# Shaping a nanobody against a phosphopantetheine-binding protein

The target is a phosphopantetheine-binding protein from Actinomycetes, or possibly one domain of it.

Target sequence: MWDDRFEQILRPFLPFLPPQEELTPESDLKDLGLDSLGTVQLLGTLEEDYQVRFRDSALTMDTFRTAGVLWDTVRGMLQSTAS

Starting nanobody, numbered sequentially like the target: QVQLVETGGGLVQPGGSLRLSCTASGFTSGYAYERWVRQAPGKGLEWLSGIIIFNGRRTYADSVKGRFTISRDNAKNTLYLQMNSLQPDDTAVYFCAAVELVDDPYTGEEDLKDYWGQGTQVTVSS

All the structures and binding effects described here are computed predictions, and none has been measured.

## The CDR3 loop

Does changing the binder's glutamate 110 to tryptophan make it a weaker or stronger partner? Weaker, the prediction says. Glu110 forms a salt bridge with the target's Lys30, hydrogen-bonds to its Ser36 and rests against its Met61. Tryptophan cannot supply that negative charge, a plausible cost, though the variant's placement is too uncertain to describe new contacts. The starting design remains the template, the best design so far.

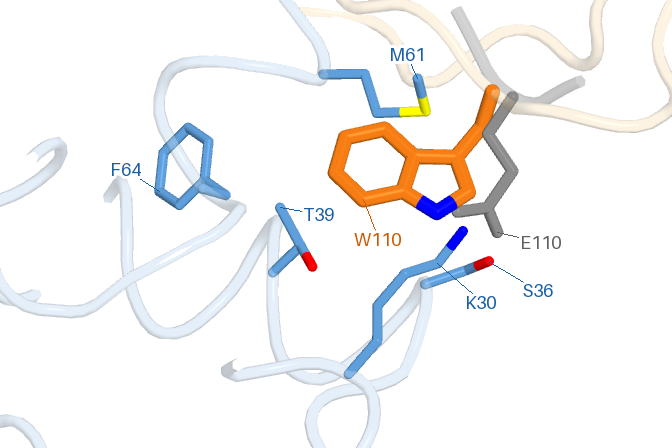
Glutamate 110 (gray) to tryptophan (orange), with target residues Lys30, Ser36, Thr39, Met61 and Phe64 in blue. In every panel, a dashed line is a polar contact in that particular model; the description keeps to bonds found in a majority of the models.

What does aspartate 114 to serine do to affinity? It raises predicted affinity, and the replacement joins the template. Asp114 lies against the target's Leu59, whereas Ser114 hydrogen-bonds to the target's Asp56. The binder's Trp116 now bonds to that aspartate too, and its Val99 reaches target Leu43. A neutral hydroxyl probably suits this acidic neighbor better than another negative charge.

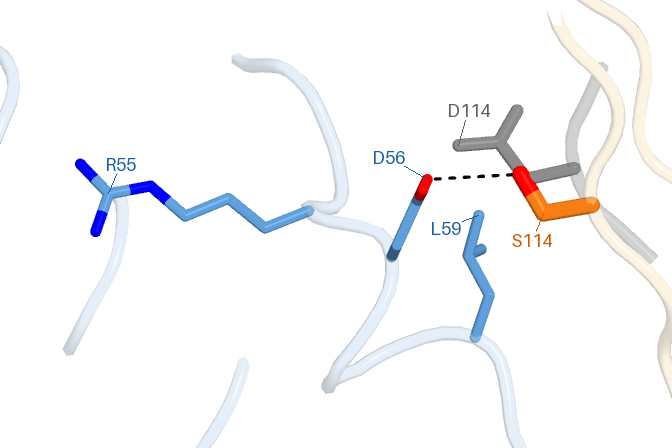
Aspartate 114 to serine, beside target Arg55, Asp56 and Leu59.

Is complex formation favored or disfavored by aspartate 103 to glutamate? Neither, by the computed ranking, so the template keeps Asp103. Neither side chain holds a lasting contact with the target, which may be why the extra length matters little.

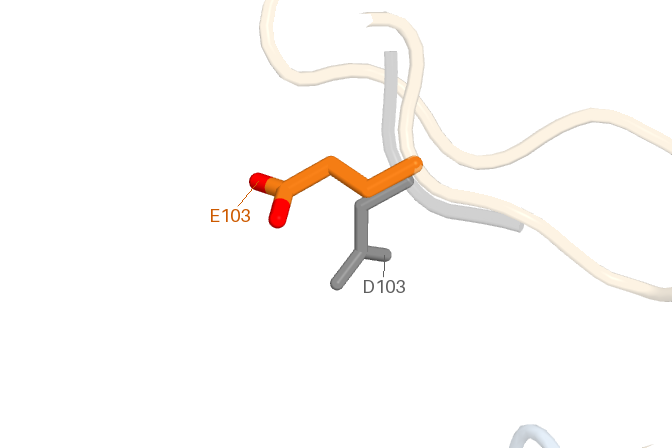
Aspartate 103 to glutamate, with no target residue near enough to show.

## CDR2 and the hydrophobic side of CDR3

Does arginine 58 to glutamate damage the interface? No, binding is predicted to hold about level, and the template is unchanged. Both residues only graze the target's Glu48, apparently too lightly for the charge reversal to count.

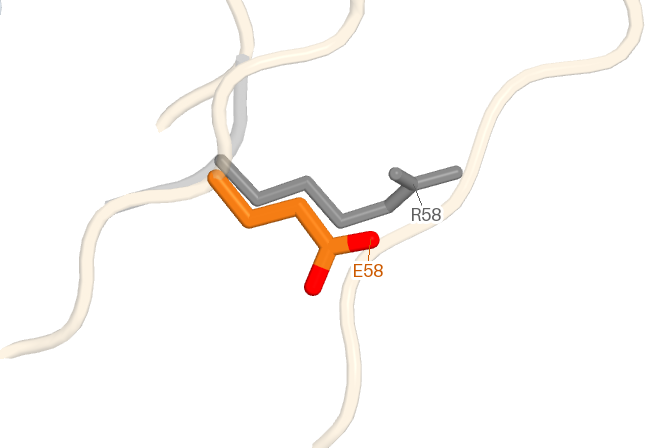
Arginine 58 to glutamate, with no target residue within drawing range.

Does valine 99 to isoleucine improve or worsen binding? It worsens predicted binding sharply, so valine stays. Both side chains sit against the target's Leu43 and Leu59. Elsewhere, the binder's Leu101 gains contact with target Val40, but its Trp47 stops packing against target Glu47, and its Tyr60 loses backbone hydrogen bonds to target Glu48 and Gln51. The extra carbon may overfill a snug site and shift the binder.

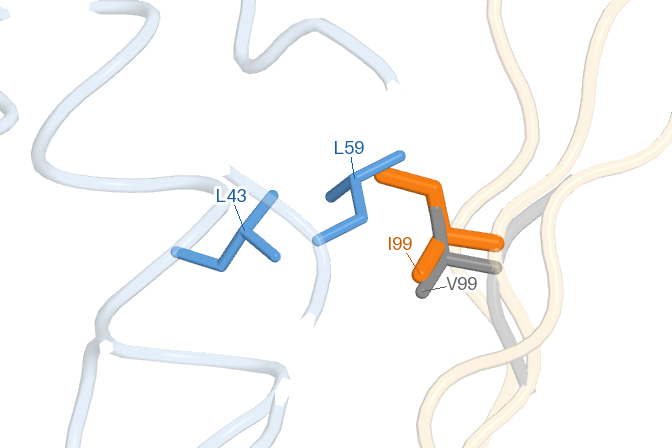
Valine 99 to isoleucine, beside target Leu43 and Leu59.

Is the leucine 112 to tyrosine variant a weaker or stronger partner? Much weaker in the prediction, and it is set aside. Leu112 nestles among the target's Leu59, Thr60, Met61 and Phe64. Tyrosine trades the Met61 contact for one with target Thr39. Its larger, polar-tipped ring probably fits this mostly greasy patch poorly.

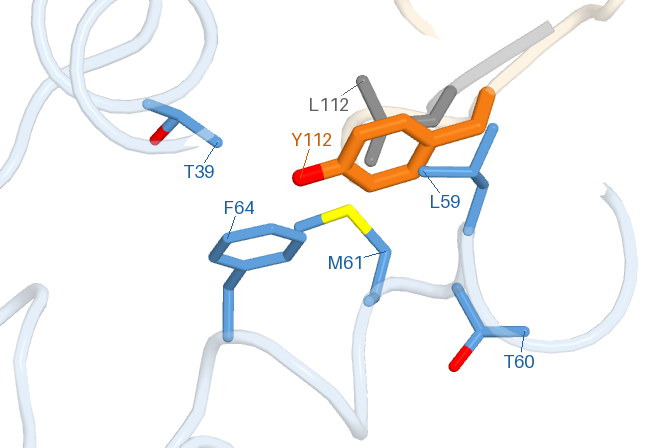
Leucine 112 to tyrosine, among target Thr39, Leu59, Thr60, Met61 and Phe64.

What does leucine 101 to isoleucine do to affinity? It leaves computed affinity about the same, so leucine remains. Both touch the target's Ser36 and Thr39, and isoleucine exchanges target Met61 for Val40. One hydrophobic contact seems to stand in for the other.

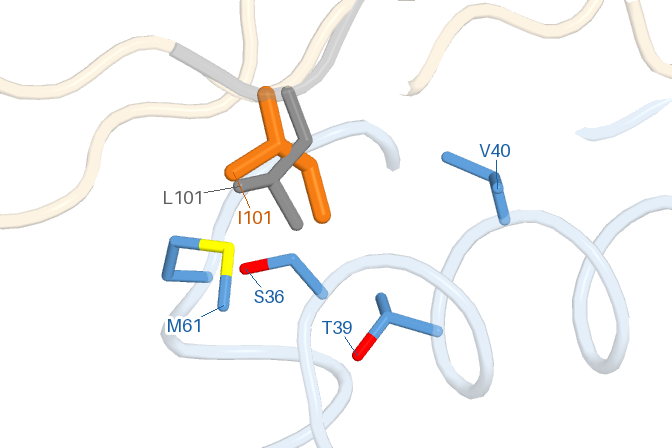
Leucine 101 to isoleucine, near target Ser36, Thr39, Val40 and Met61.

## Along the target helix from Ser36 to Glu48

Is complex formation favored or disfavored by changing the binder's tyrosine 33 to arginine? Strongly disfavored, as modelled, and the template keeps tyrosine. This CDR1 residue lies across the target's Leu43, Gly44 and Glu47 and hydrogen-bonds to that glutamate. The arginine variant has no reliable bound arrangement. A positive charge apparently cannot substitute for the flat ring and its hydroxyl, even beside an acidic residue.

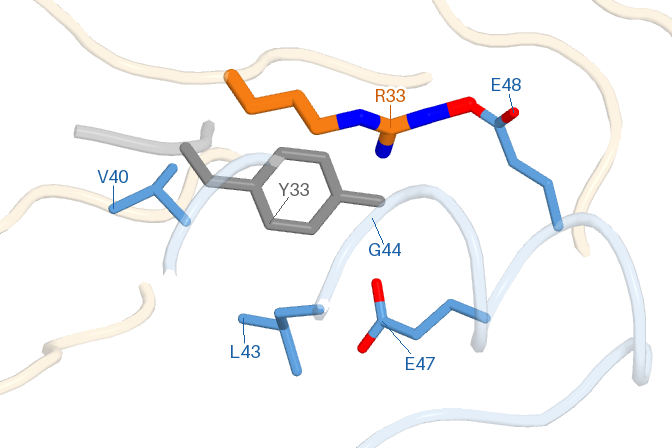
Tyrosine 33 to arginine, facing target Val40, Leu43, Gly44, Glu47 and Glu48.

Does threonine 59 to lysine, in the binder's CDR2, harm the interface? No, predicted binding holds without improving, so threonine stays. Threonine touches the target's Glu48, and the longer lysine also reaches its Gly44 and Thr45. No salt bridge appears despite the opposite charges, which may explain the lack of gain.

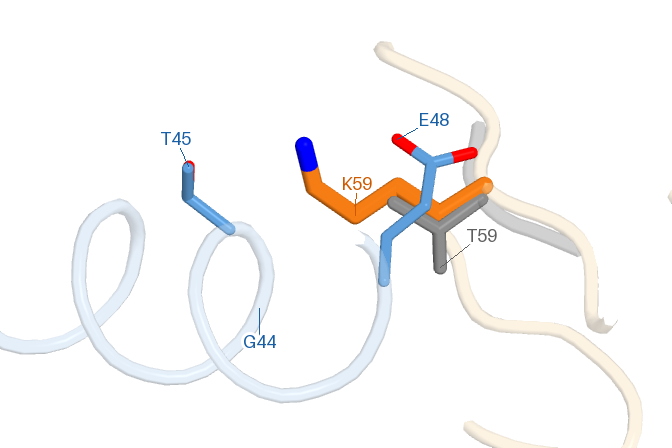
Threonine 59 to lysine, near target Gly44, Thr45 and Glu48.

Does changing the binder's phenylalanine 54 to leucine improve or worsen binding? It improves predicted binding, and Leu54 is carried forward. Either residue leans on the target's Leu37, but with leucine the neighboring binder residue Asn55 gains a hydrogen bond to target Gln41. The smaller side chain may let CDR2 settle more comfortably against the helix.

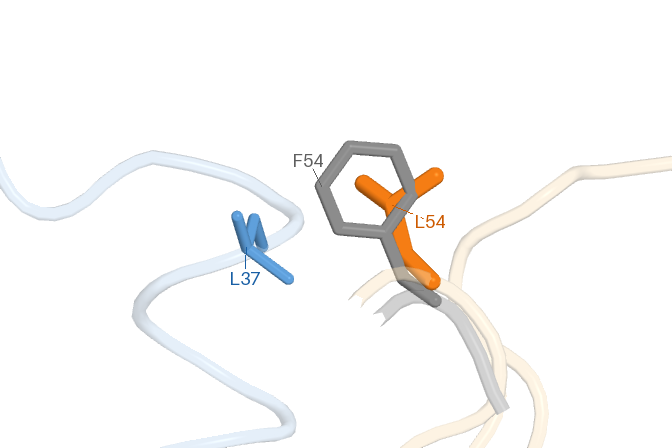
Phenylalanine 54 to leucine, beside target Leu37.

## Around the target's Asp56

Does serine 114 to glutamate make the binder a weaker or stronger partner? Weaker, by prediction, so serine is retained. Glutamate touches the target's Leu59 but replaces serine's hydrogen bond to target Asp56 with a nearby negative charge, which probably repels it. The binder's Trp116 also loses its bond to Asp56, and its Val99 parts from target Leu43.

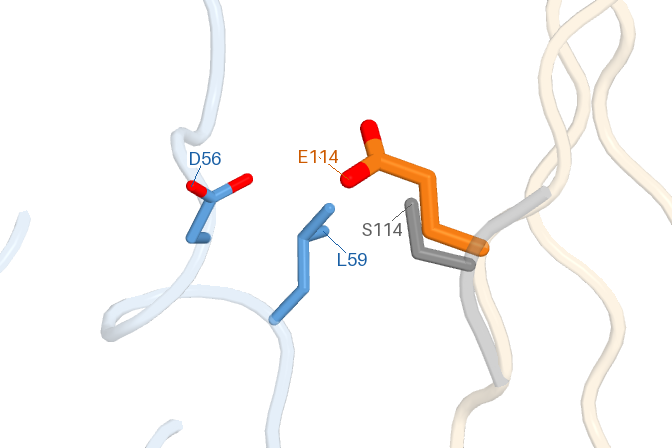
Serine 114 to glutamate, beside target Asp56 and Leu59.

What does serine 114 to glycine do to affinity? It lowers expected affinity, and the template stands. Glycine gives up the bond to target Asp56 and only brushes target Leu59. Binder Asn55 also loses its bond to target Gln41, and binder Leu101 its contact with target Met61. Since glycine is uncharged too, serine's advantage likely involves its hydroxyl, although added backbone flexibility could contribute to the loss.

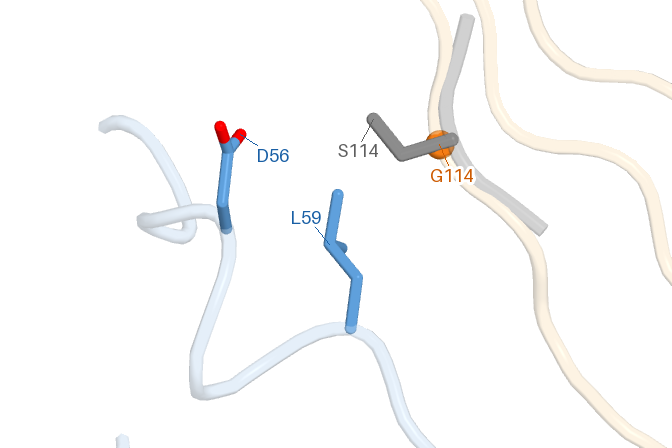
Serine 114 to glycine, beside target Asp56 and Leu59.

## Arginines facing the target's Glu47 and Glu48

Is complex formation favored or disfavored by arginine 35 to asparagine? Disfavored in the calculation, so the binder keeps Arg35. Arginine makes a salt bridge with the target's Glu47 and a hydrogen bond to the backbone of the target's Phe54, while sitting near the like-charged target Arg53. Short, neutral asparagine scarcely reaches Glu47. The lost bonds appear to outweigh any relief from repulsion.

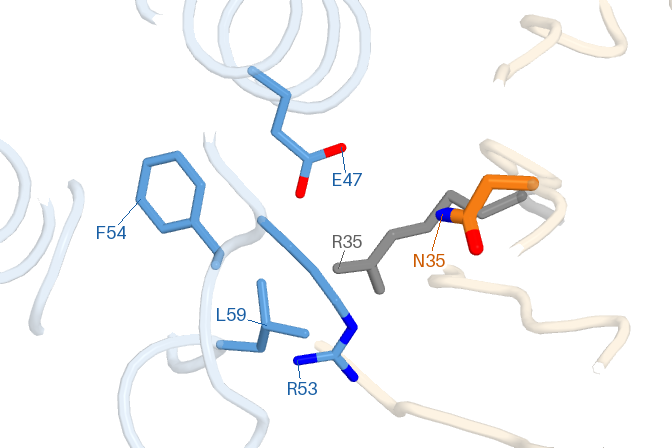
Arginine 35 to asparagine, near target Glu47, Arg53, Phe54 and Leu59.

Does arginine 57 to tryptophan damage the interface? No, modelled binding is about the same, and the template keeps arginine. Arg57 touches the target's Gln41, hydrogen-bonds to its Thr45 and forms a salt bridge with its Glu48. Tryptophan instead covers target Gln41, Gly44 and Thr45, and that broad packing may offset the missing polar bonds.

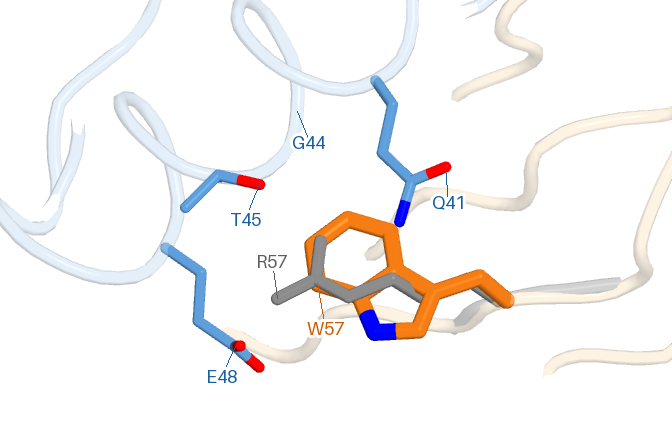
Arginine 57 to tryptophan, near target Gln41, Gly44, Thr45 and Glu48.

## Against the target's leucines

Does valine 99 to threonine improve or worsen binding? It worsens predicted binding greatly, and valine stays. Threonine is similar in shape but swaps a methyl for a hydroxyl, and it only skims the target's Leu43 and Leu59, where valine packs. Binder Arg35 loses its bond to the backbone of target Phe54, and binder Asn55 its bond to target Gln41. Together with the isoleucine trial, this suggests a site sensitive to both size and polarity.

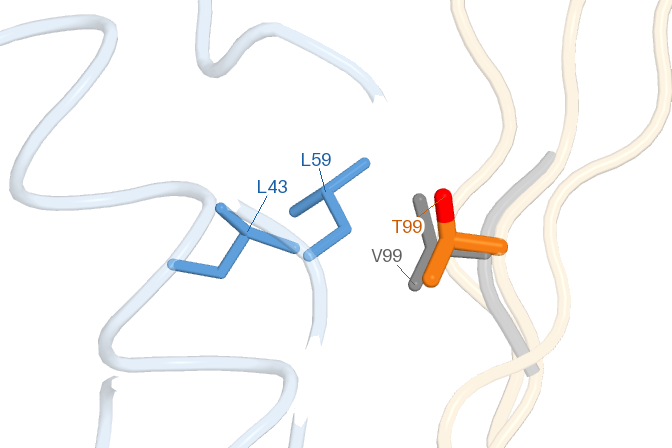
Valine 99 to threonine, beside target Leu43 and Leu59.

Is the leucine 54 to tryptophan variant a weaker or stronger partner? Far weaker, as computed, so the template keeps leucine. Tryptophan still touches target Leu37, but the bond from binder Asn55 to target Gln41 disappears. Both aromatic residues tried here lack that bond and rank below leucine, which points to bulk as a likely problem.

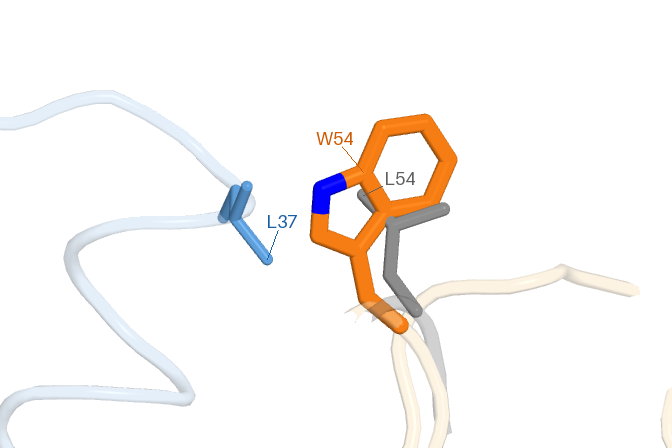
Leucine 54 to tryptophan, beside target Leu37.

What does tyrosine 31 to isoleucine do to affinity? It raises predicted affinity, and the replacement enters the template. Tyr31 rests on the target's Ser36 and Leu37, while isoleucine makes no consistent contact. However, the binder's Ala32, Tyr33 and Leu101 all gain contact with target Val40, and its Arg35 is no longer close to target Arg53. Removing the ring may let the binder seat better, even though its Asn55 loses the bond to target Gln41 and its Val99 leaves target Leu59.

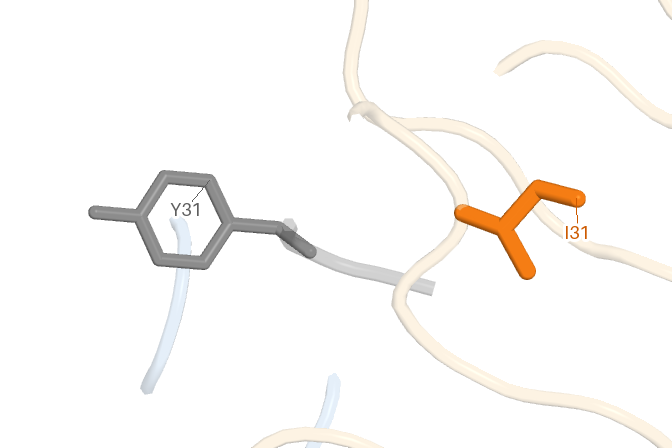
Tyrosine 31 to isoleucine, with the previous binder overlaid on the new pose and no target residue close enough to show.

## The whole interface

The best design of the series carries tyrosine 31 to isoleucine, phenylalanine 54 to leucine and aspartate 114 to serine. It ranks far above the start in predicted binding, and its interface is modelled with confidence.

Final sequence: QVQLVETGGGLVQPGGSLRLSCTASGFTSGIAYERWVRQAPGKGLEWLSGIIILNGRRTYADSVKGRFTISRDNAKNTLYLQMNSLQPDDTAVYFCAAVELVDDPYTGEEDLKSYWGQGTQVTVSS

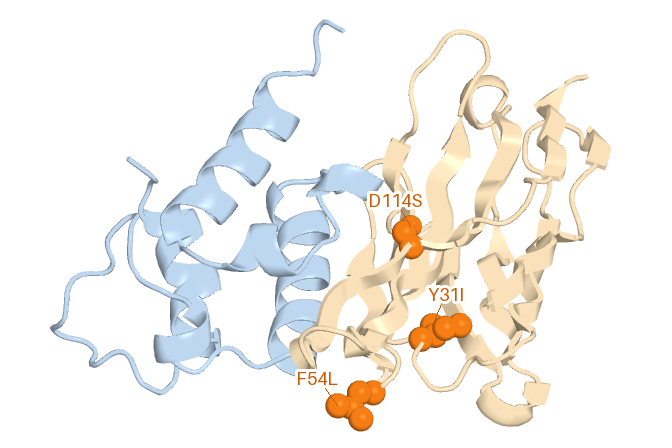
The final complex, with the target in pale blue, the binder in pale orange and the side chains that differ from the start as orange spheres.

Against the target's Glu47, the predictions favor a binder with tyrosine at 33 and arginine at 35, supplying ring packing, hydrogen bonds and a salt bridge. The binder's Trp47 bonds to the same glutamate, though no trial varies it. Near the target's Asp56, they favor a small, neutral hydrogen-bond donor, serine at binder position 114, over an acid or glycine. At binder position 110, they prefer glutamate, which bonds to target Ser36, to tryptophan.

On the hydrophobic surfaces, the predictions favor closely sized aliphatic side chains: binder Val99 against target Leu43, binder Leu112 against target Leu59 and Met61, and binder Leu54 against target Leu37. Isoleucine is preferred to tyrosine at binder position 31, perhaps for the room it gives its neighbors. Binder positions 57, 58, 59, 101 and 103 each tolerate the one replacement tried, without gain. The changes most worth avoiding, by these predictions, are large rings at 54 or 112, extra bulk or polarity at 99, and arginine in place of Tyr33.